Engineer: The surface to cover belongs to a nucleotidyltransferase family protein from Mycoplasmatota. It is the edge of a strand with loops and helix ends around it, part greasy and part positively charged. The binder is a nanobody.

Target sequence: MNNVMINTIEKVGKALNESKIRWAIGGSVLLQAAGFAVEPNDLDIIFETRDAEEALEVFEAIGAKHASDPSYHYQSYSFTEMMVGSVEVDLMAGLKIIKDRTPYQYPFDETTPIDLRVIGDVTVPFMSLDDWLVLYFLMPGKVWKAKLIADQFKKTGATHPGRIDQLIHLMGIDLEKAEAIRELLK

Starting nanobody, numbered sequentially along the chain: DVQLVESGGGLVQPGGSLRLSCAASGDNLSHAIMGWYRQAPGKQRELVATIDAFGITNYADSVKGRFTISRDNAKNTVYLQMNSLRPEDTAVYYCNAITSPRSFKFYDYWGQGTLVTVSS

Predicted starting complex, target first:
Amino acid sequence: MNNVMINTIEKVGKALNESKIRWAIGGSVLLQAAGFAVEPNDLDIIFETRDAEEALEVFEAIGAKHASDPSYHYQSYSFTEMMVGSVEVDLMAGLKIIKDRTPYQYPFDETTPIDLRVIGDVTVPFMSLDDWLVLYFLMPGKVWKAKLIADQFKKTGATHPGRIDQLIHLMGIDLEKAEAIRELLK
Amino acid sequence: DVQLVESGGGLVQPGGSLRLSCAASGDNLSHAIMGWYRQAPGKQRELVATIDAFGITNYADSVKGRFTISRDNAKNTVYLQMNSLRPEDTAVYYCNAITSPRSFKFYDYWGQGTLVTVSS
């Protein structure tokens, strides 16, 4: 993880930890933190839907600026691109993914599994690789990232055993897609 | 609730070794940040080493190369291997866990400490 990203996570994490909003880092930064050979383009942060406005206020208070380029690939309840210095930060509240014309709502709440790491002087909550295996499977063009996680789990076991099946149920993923997800783990 | 119990402290000669253990109960701590801190008489508690949920370790400069933190998630236990001990390592050593059971608040848990004495 390069110093620019570390410094950005430190700045954002200090501000978010001082707030009372639930947050976690996902996406390619999670993959890189877990040892995968990926180079993140941006910083993905997940929030509860009810916290979308407060999250924007926190980012604006630390000098973040709205990016001009809209990204609507995932149709979340709130998907706002912010610049913190030179790093694009994607603020995602109420993440929703369309696959095969079906909307799948990701439930981010107090039951969501979190893995903690210290980055600089800041304690940072990370989303689980288990959840991102399912999310990447649903995202257009991202199944290869789901496979990266699955291949590691064949060697190490799941980070949160049972979570993938729980999330399949919570998101209402149909039997065909559920079997495809499980096939990645065989 | 989380409880942390340290063991393995004692009296050791300079240059000797000790292995501290911290057994956790009340929750699975494999996803938490675990750490060792120490406090010498009349001094502030200081960080010795941490290990995060991803297995990434961090060490105080004063112990780098001599101390090794590790964890055994199956036993819900964290270890501190202390080699090449010096009199200045004499302190009470405390196990620490940082958890976030509801993902928006961090909780610190501390053990009661184990005394390490390195006699000159």
């Amino acid at each position: 993880m390069n110093n620019v990203m570390i410094n950005t996570i430190e700045k954002v994490g200090k501000a978010l930890n001082e707030s009372k909003i639930r947050w976690a880092i996902g996406g390619s930064v999670l993959l890189q933190a877990a040892g995968f050979a990926v180079e993140p383009n941006d910083l993905d942060i997940i929030f509860e839907t009810r916290d979308a406005e407060e999250a924007l206020e926190v980012f604006e208070a630390i000098g973040a600026k709205h990016a001009s380029d809209p990204s609507y690939h995932y149709q979340s309840y709130s998907f706002t691109e912010m610049m913190v210095g030179s790093v694009e930060v994607d603020l995602m509240a109420g993440l929703k993914i369309i696959k095969d014309r079906t909307p799948y709502q990701y439930p981010f709440d107090e039951t969501t599994p979190i893995d903690l790491r210290v980055i600089g002087d800041v304690t940072v909550p990370f989303m689980s690789l288990d959840d991102w295996l399912v999310l990447y499977f649903l995202m257009p063009g991202k199944v290869w990232k789901a496979k990266l996680i699955a291949d590691q789990f064949k060697k190490t076991g799941a980070t949160h055993p049972g979570r993938i099946d729980q999330l399949i149920h919570l998101m209402g993923i149909d039997l065909e897609k559920a079997e495809a997800i499980r096939e990645l783990l065989k | 609730d989380v409880q942390l119990v340290e063991s393995g402290g004692g009296l050791v000669q300079p240059g000797g070794s000790l292995r501290l253990s911290c057994a956790a109960s009340g929750d699975n701590l494999s996803h938490a940040i675990m750490g060792w801190y120490r406090q010498a008489p009349g001094k502030q508690r200081e960080l010795v080493a941490t290990i995060d949920a991803f297995g990434i370790t961090n060490y105080a400069d004063s112990v780098k190369g001599r101390f090794t933190i590790s964890r055994d998630n199956a036993k819900n236990t964290v270890y501190l291997q202390m080699n090449s001990l010096r009199p200045e390592d004499t302190a009470v050593y405390y196990c620490n866990a940082i958890t976030s059971p509801r993902s928006f608040k961090f909780y610190d848990y501390w053990g009661q400490g184990t005394l390490v004495t390195v006699s000159s």

Analyst: The structures and the binding outcomes alike are computed, from how a structure prediction model rates the interface; none is measured. In the starting pose, the nanobody's three CDR loops straddle the target strand Asp115 to Val118. CDR1 and CDR2 lie over Leu116 and Arg117, while CDR3 reaches Arg22 and Asn17.

Engineer: Round one is I33W, in CDR1. Ile33 packs against the target's Leu116, Arg117 and Val118. Good idea or bad idea for binding?

Analyst: Bad idea; predicted binding drops sharply, and the best design so far stays as it is. The model finds no pose it trusts for Trp33. Probably the large indole is too bulky for a spot that isoleucine fills.

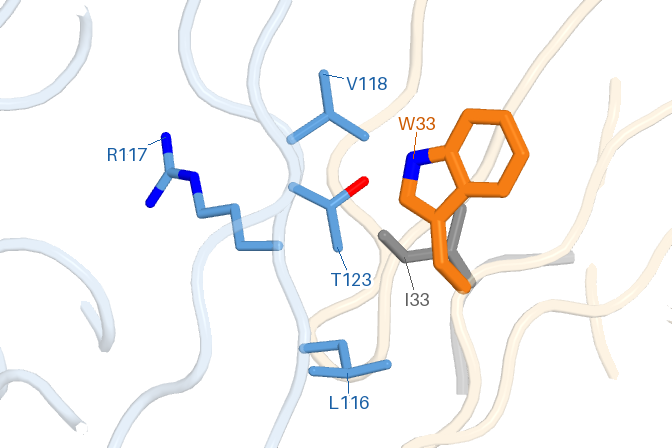
I33W laid onto the earlier design's pose, with the old side chain in gray, the new one in orange and target residues Leu116, Arg117, Val118 and Thr123 in blue. Here and below, any dashes link polar atoms that lie close in one sampled model; the text goes by what most predictions agree on, which may be fewer bonds.

Engineer: Next is F54I, in CDR2. Phe54 sits among the target's Leu30, Ala33, Ala34, Asp115, Arg117 and Phe126. Would the variant be preferred over the best design so far?

Analyst: No, the reference is predicted to bind better, so it stays. Ile54 gets no reliable pose. Isoleucine is greasy too, but it is smaller and lacks the aromatic ring, which likely leaves this broad patch poorly filled.

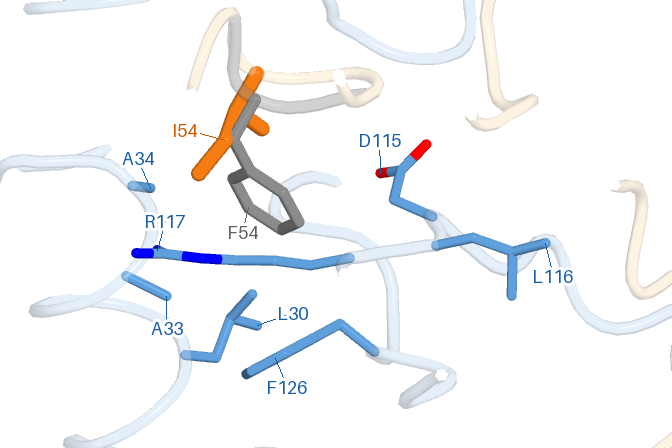
F54I laid onto the earlier design's pose, near target residues Leu30, Ala33, Ala34, Asp115 and Arg117.

Engineer: In CDR3, Ser100 rests on the target's Leu116. Does S100I give better affinity than the best design so far has?

Analyst: Yes, better affinity is predicted, and this becomes the best design so far. Ile100 touches Ile114 as well as Leu116, a greasy side chain meeting greasy neighbors, which is the likely reason. There is a cost elsewhere: the binder's His31 loses its hydrogen bond to Asp115 and its contact with His160, and Ile33 lets go of Val118.

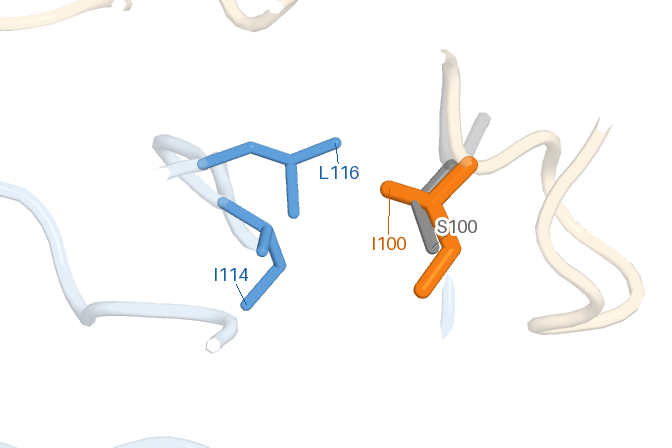
S100I in CDR3, beside target residues Ile114 and Leu116.

Engineer: Now F106H, also in CDR3. Phe106 packs on the target's Asn17, Leu116 and Thr123. What happens to binding?

Analyst: It likely goes down, and by a lot; the substitution is dropped. No dependable pose emerges for His106. Histidine keeps a ring but is more polar, which probably suits the contact with Leu116 less well.

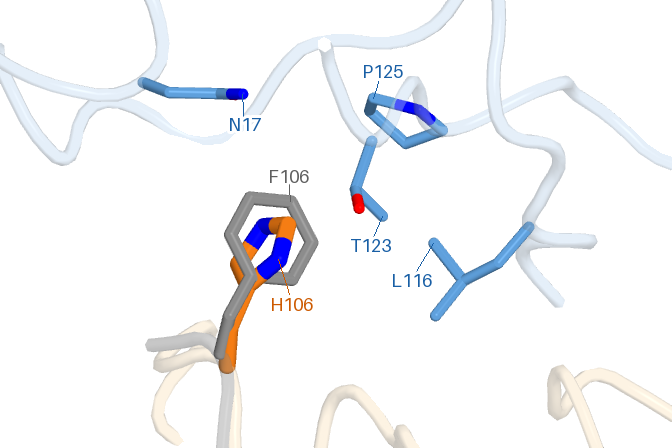
F106H in CDR3, with target residues Asn17, Leu116, Thr123 and Pro125.

Engineer: Asp52, in CDR2, packs on the target's Arg117 and forms a salt bridge with it. Should D52W be avoided?

Analyst: Yes, predicted binding falls a long way, and the best design so far is unchanged. The model can't place Trp52 with confidence. The swap removes the negative charge and adds a lot of bulk; either could be to blame.

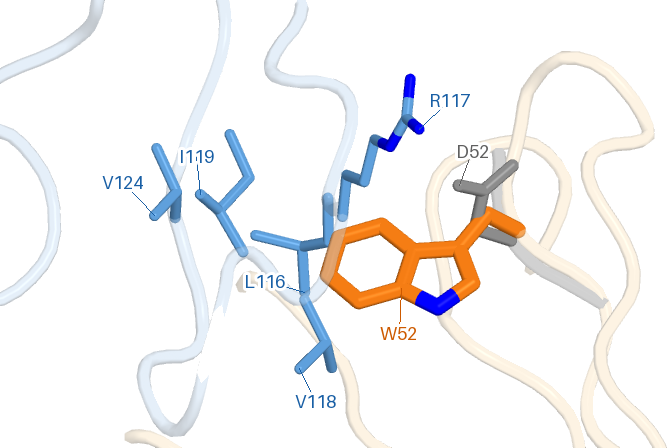
D52W laid onto the earlier design's pose, near target residues Leu116, Arg117 and Val118.

Engineer: Ile56, at the far end of CDR2, only grazes the target's Ala33 and Arg117. Assuming I56F were built, would it beat the best design so far?

Analyst: Most likely, yes, going by the prediction, and it is carried forward. Phe56 now packs properly on Arg117. A larger, aromatic side chain plausibly covers the arginine better than isoleucine does.

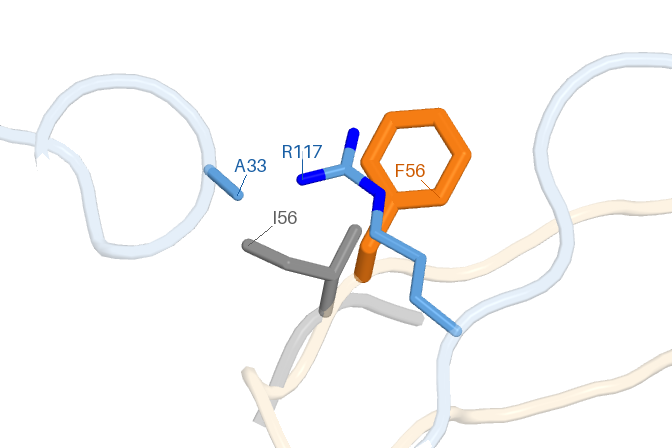
I56F in CDR2, with target residues Ala33 and Arg117.

Engineer: This round pairs I33L with D52S. Ile33 packs on the target's Leu116 and Arg117; Asp52 still holds its salt bridge to Arg117. Good idea or bad idea?

Analyst: Good idea as a pair; affinity is predicted to rise, and both are kept. Leu33 holds the same two contacts, while Ser52 trades the salt bridge for a hydrogen bond to Asp115. The whole pose shifts: the backbone of the binder's Ala53 now bonds to Asp115 instead of Leu116, His31 loses its backbone bond to Leu116, and Phe54 gains Pro113 and Ile114. Removing a negative charge near Asp115 may help, but the two substitutions can't be credited separately.

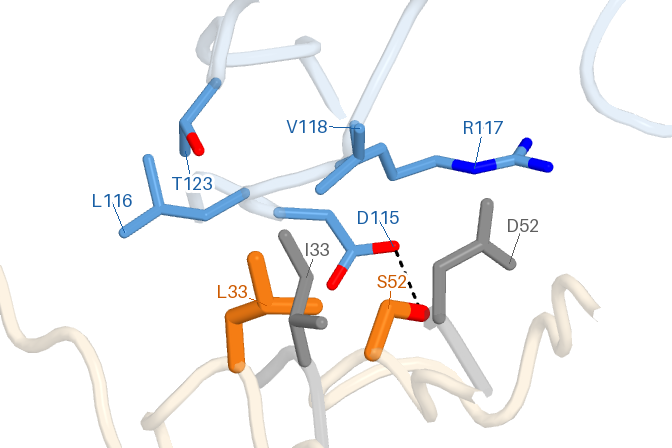
I33L and D52S together, with target residues Asp115, Leu116, Arg117, Val118 and Thr123.

Engineer: Thr99, in CDR3, makes only slight contact with the target's Leu116. Would T99L be preferred?

Analyst: No; neither is predicted to bind better, so the best design so far stays. Leu99 touches Leu116 just as lightly, so the extra greasy surface probably finds little to cover.

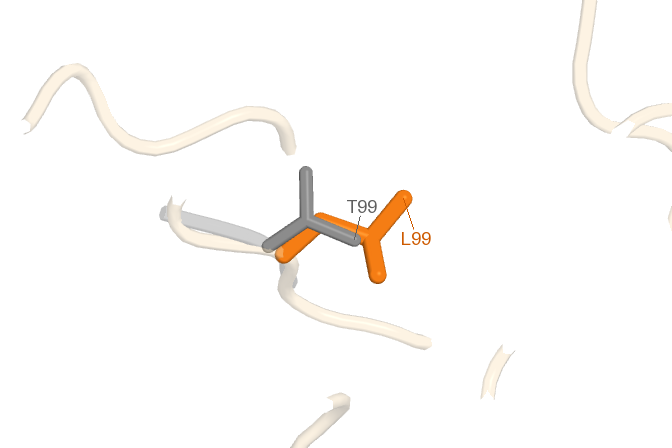
T99L in CDR3, with no target residue close enough to be drawn.

Engineer: Back to position 100, where Ile100 now packs on the target's Leu116. Does I100P give better affinity?

Analyst: No, poorer affinity is predicted, and isoleucine stays. Pro100 still meets Leu116, but the loop's other contacts change: Arg102 loses its backbone hydrogen bond to Arg22, and Phe104 swaps Trp23 and Pro125 for Lys20. Proline's rigidity may be what disturbs them.

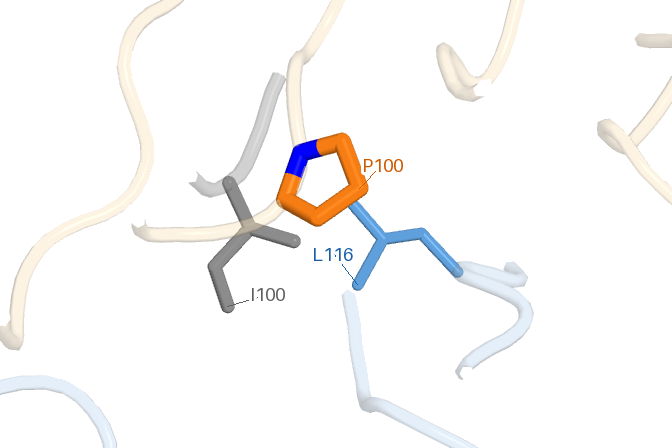
I100P in CDR3, beside target residue Leu116.

Engineer: Leu33 packs on the target's Leu116 and Arg117. What happens to binding with L33K?

Analyst: It likely goes down, steeply, so leucine stays. Lys33 has no pose the model stands behind. A positive charge facing Arg117 and greasy Leu116 is a poor match, which probably explains it.

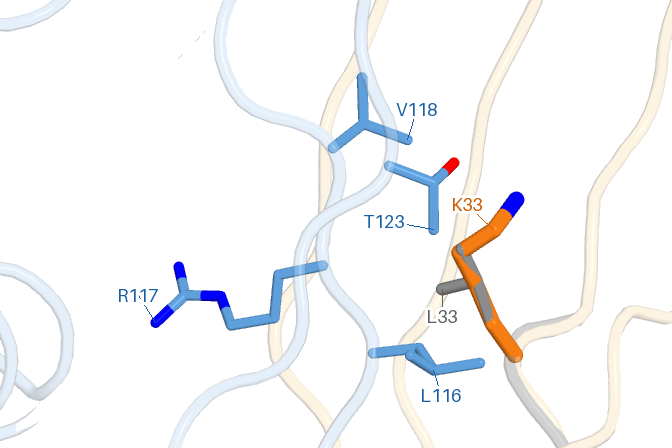
L33K in CDR1, with target residues Leu116, Arg117, Val118 and Thr123.

Engineer: Ser52 hydrogen-bonds to the target's Asp115. Threonine also has a hydroxyl, so should S52T be avoided?

Analyst: Yes, binding is predicted to drop, and serine stays. Yet Thr52 keeps the hydrogen bond and even packs on Asp115 and Arg117. The contacts don't explain the loss.

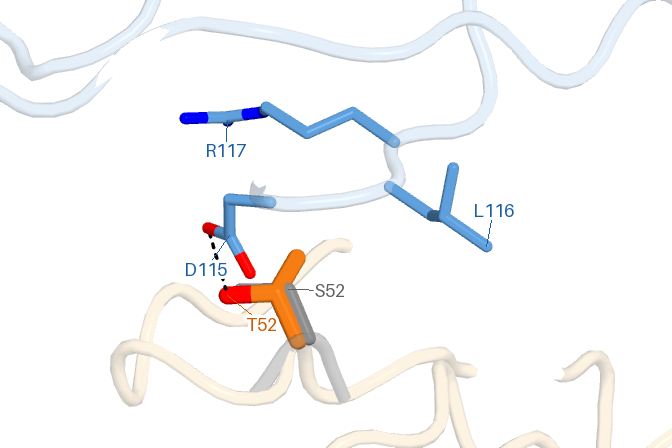
S52T in CDR2, near target residues Asp115, Leu116 and Arg117.

Engineer: Another CDR2 pair: F54Y with F56W. Phe54 packs on the target's Pro113, Ile114, Asp115, Ser128, Thr159 and His160, and its backbone bonds to Asp115. Phe56 covers Ala34 and Arg117. If this were built, would it beat the best design so far?

Analyst: Probably not; it is predicted to fall far short, and neither substitution is kept. Tyr54 gains a hydrogen bond to His160 but loses Pro113, Ile114, Ser128 and the backbone bond. Trp56 keeps both of its contacts. The added polar group on Tyr54 may suit the greasy part of its site less well, though the pair doesn't show which change does the harm.

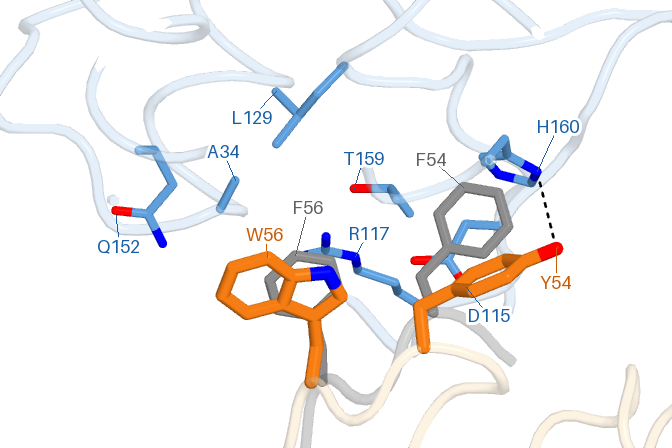
F54Y and F56W together, with target residues including Ala34, Asp115, Arg117, Thr159 and His160.

Engineer: L33P is up next, replacing the leucine that sits on the target's Leu116 and Arg117. Good idea or bad idea?

Analyst: Bad idea; predicted binding drops heavily, and leucine remains. The model offers no convincing pose. Proline is smaller and stiffer than leucine, so it probably can't fill the same space.

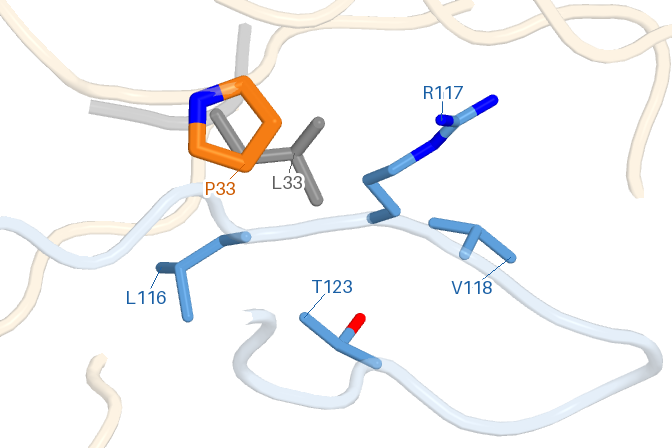
L33P in CDR1, with target residues Leu116, Arg117, Val118 and Thr123.

Engineer: S52A comes together with F104Y. Ser52 bonds to the target's Asp115, and Phe104, in CDR3, packs on Ile21, Arg22, Trp23 and Pro125. Would this variant be preferred?

Analyst: No, the reference is predicted to bind far better and stays in place. Neither new residue is placed reliably. Alanine can't make serine's side-chain hydrogen bond, which may contribute, but the tyrosine's share is unknown.

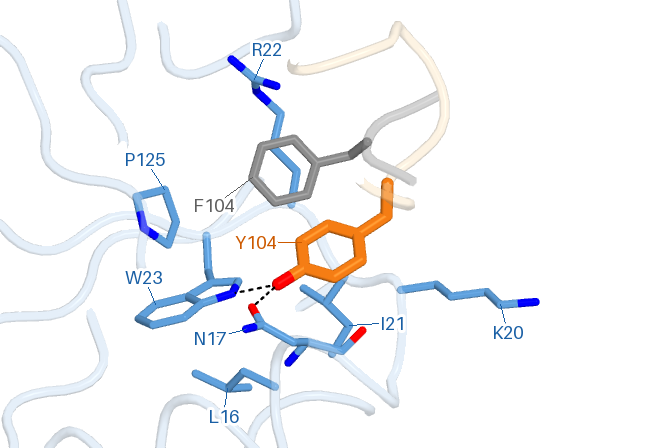
The F104Y half of the pair, with target residues including Asn17, Ile21, Arg22, Trp23 and Pro125.

Engineer: The same two positions again, as S52G with F104W. Ser52 and Phe104 start from the contacts just described. Better affinity?

Analyst: No, much poorer affinity is predicted, and the best design so far holds. Trp104 actually adds Lys20, Ile114 and a hydrogen bond to the backbone of Ile21. Gly52, with no side chain to bond with, only skims Asp115 and Leu116, and Phe54 loses Pro113, Ile114 and its backbone bond to Asp115. Those losses probably outweigh the gains, though the pair leaves the cause unsettled.

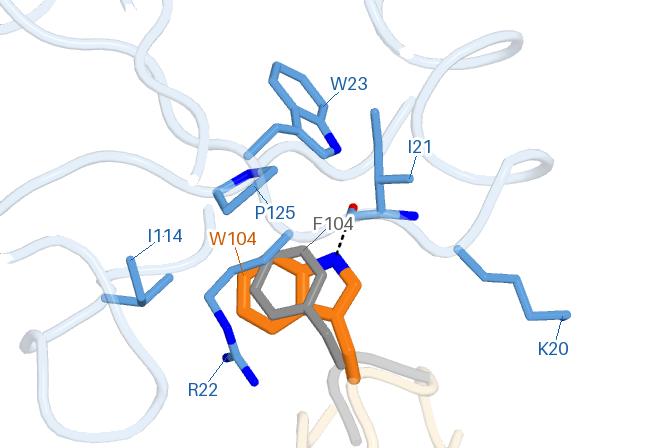
The F104W half of the pair, with target residues Lys20, Ile21, Arg22, Trp23, Ile114 and Pro125.

Engineer: Thr50, in CDR2, lightly brushes the target's Val118. What happens to binding with T50I?

Analyst: It likely stays put, so threonine is retained. Ile50 does pack on Val118, greasy against greasy, but Leu33 loses Arg117 and the binder's Ile98 loses Thr123. Gain and loss may simply cancel.

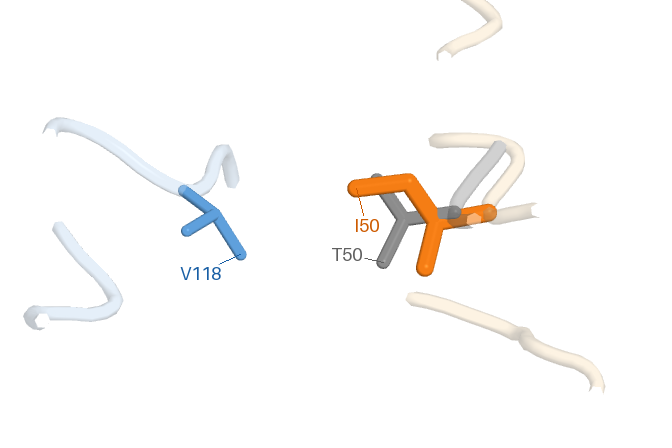
T50I in CDR2, beside target residue Val118.

Engineer: Pro101, in CDR3, has no steady contact with the target. Should P101G be avoided?

Analyst: No, it is predicted to boost binding, and it becomes the best design so far. Gly101 touches nothing steadily either. Around it, Ile100 regains Ile114 and Lys105 reaches Lys20, while Arg102 gives up its backbone bond to Arg22. Glycine's flexibility may let the loop settle better.

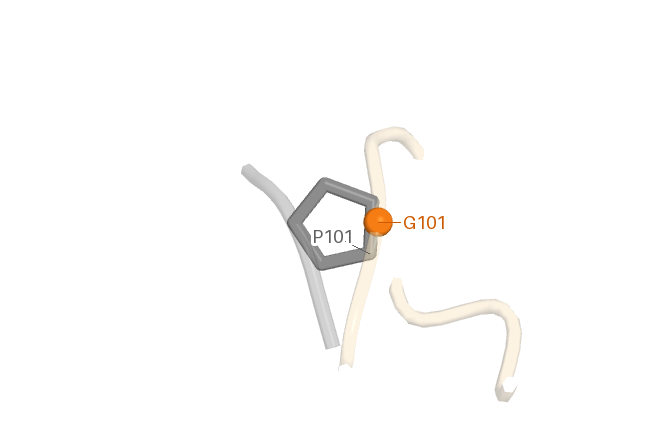
P101G in CDR3, with no target residue close enough to be drawn.

Engineer: Then A53Y with S103E. Ala53's backbone bonds to the target's Asp115, and Ser103 barely meets Lys20. Assuming this were built, would it beat the best design so far?

Analyst: Probably not; it is predicted to fall short, and both are dropped. Tyr53 just skims Asp115 without the backbone bond, and Glu103 gets no closer to Lys20 despite its opposite charge. Phe54 also loses Pro113, Ile114 and its own backbone bond. Tyrosine's bulk may be the problem, but the pair can't prove it.

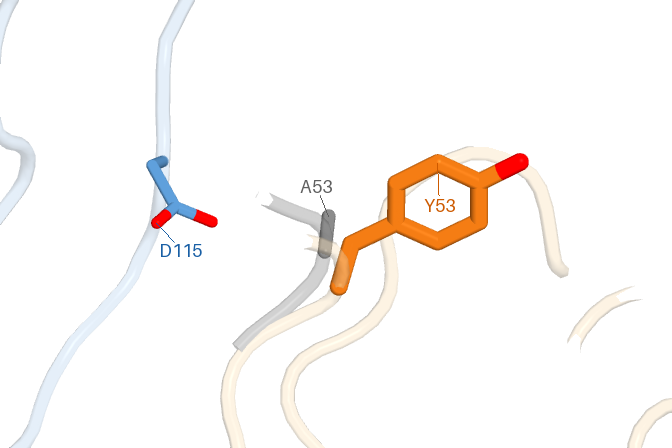
A53Y, from the pair with S103E, beside target residue Asp115.

Engineer: Which design ends up on top?

Analyst: The P101G design, which carries I33L, D52S, I56F, S100I and P101G. It is predicted to bind far better than the start, with a confidently modelled interface.

Final sequence: DVQLVESGGGLVQPGGSLRLSCAASGDNLSHALMGWYRQAPGKQRELVATISAFGFTNYADSVKGRFTISRDNAKNTVYLQMNSLRPEDTAVYYCNAITIGRSFKFYDYWGQGTLVTVSS

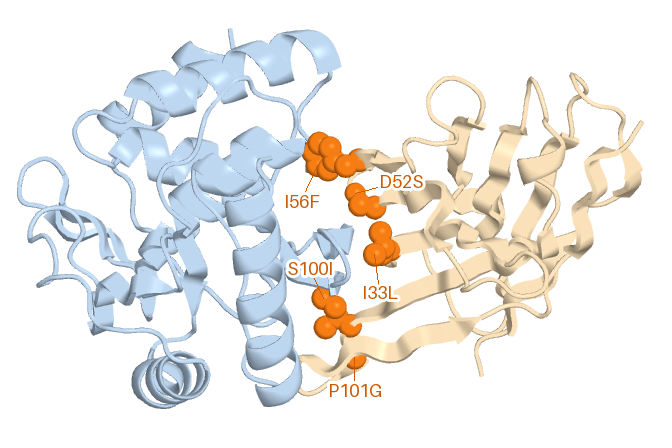
The whole final complex, target in pale blue and binder in pale orange, with the side chains that differ from the start as orange spheres.

Engineer: So what does this target want from a binder?

Analyst: The predictions favor a greasy core over the strand. Position 33 wants a mid-sized greasy residue such as leucine or isoleucine; tryptophan, lysine and proline all fare far worse. Position 100 favors isoleucine over serine or proline, and position 106 favors phenylalanine over histidine.

In CDR2, keep phenylalanine at 54, since isoleucine loses ground. Phenylalanine at 56 beats isoleucine over Arg117. Serine at 52 holds Asp115, and even threonine is worse there; how much D52S itself helps is unresolved, because it arrived with I33L.

Some cautions rest on pairs only: tyrosine at 54, tryptophan at 56, tyrosine or tryptophan at 104, and tyrosine at 53. Avoiding them is sensible, not proven. Finally, contacts aren't everything: glycine at 101 helps without touching the target, while greasy swaps at 50 and 99 change little.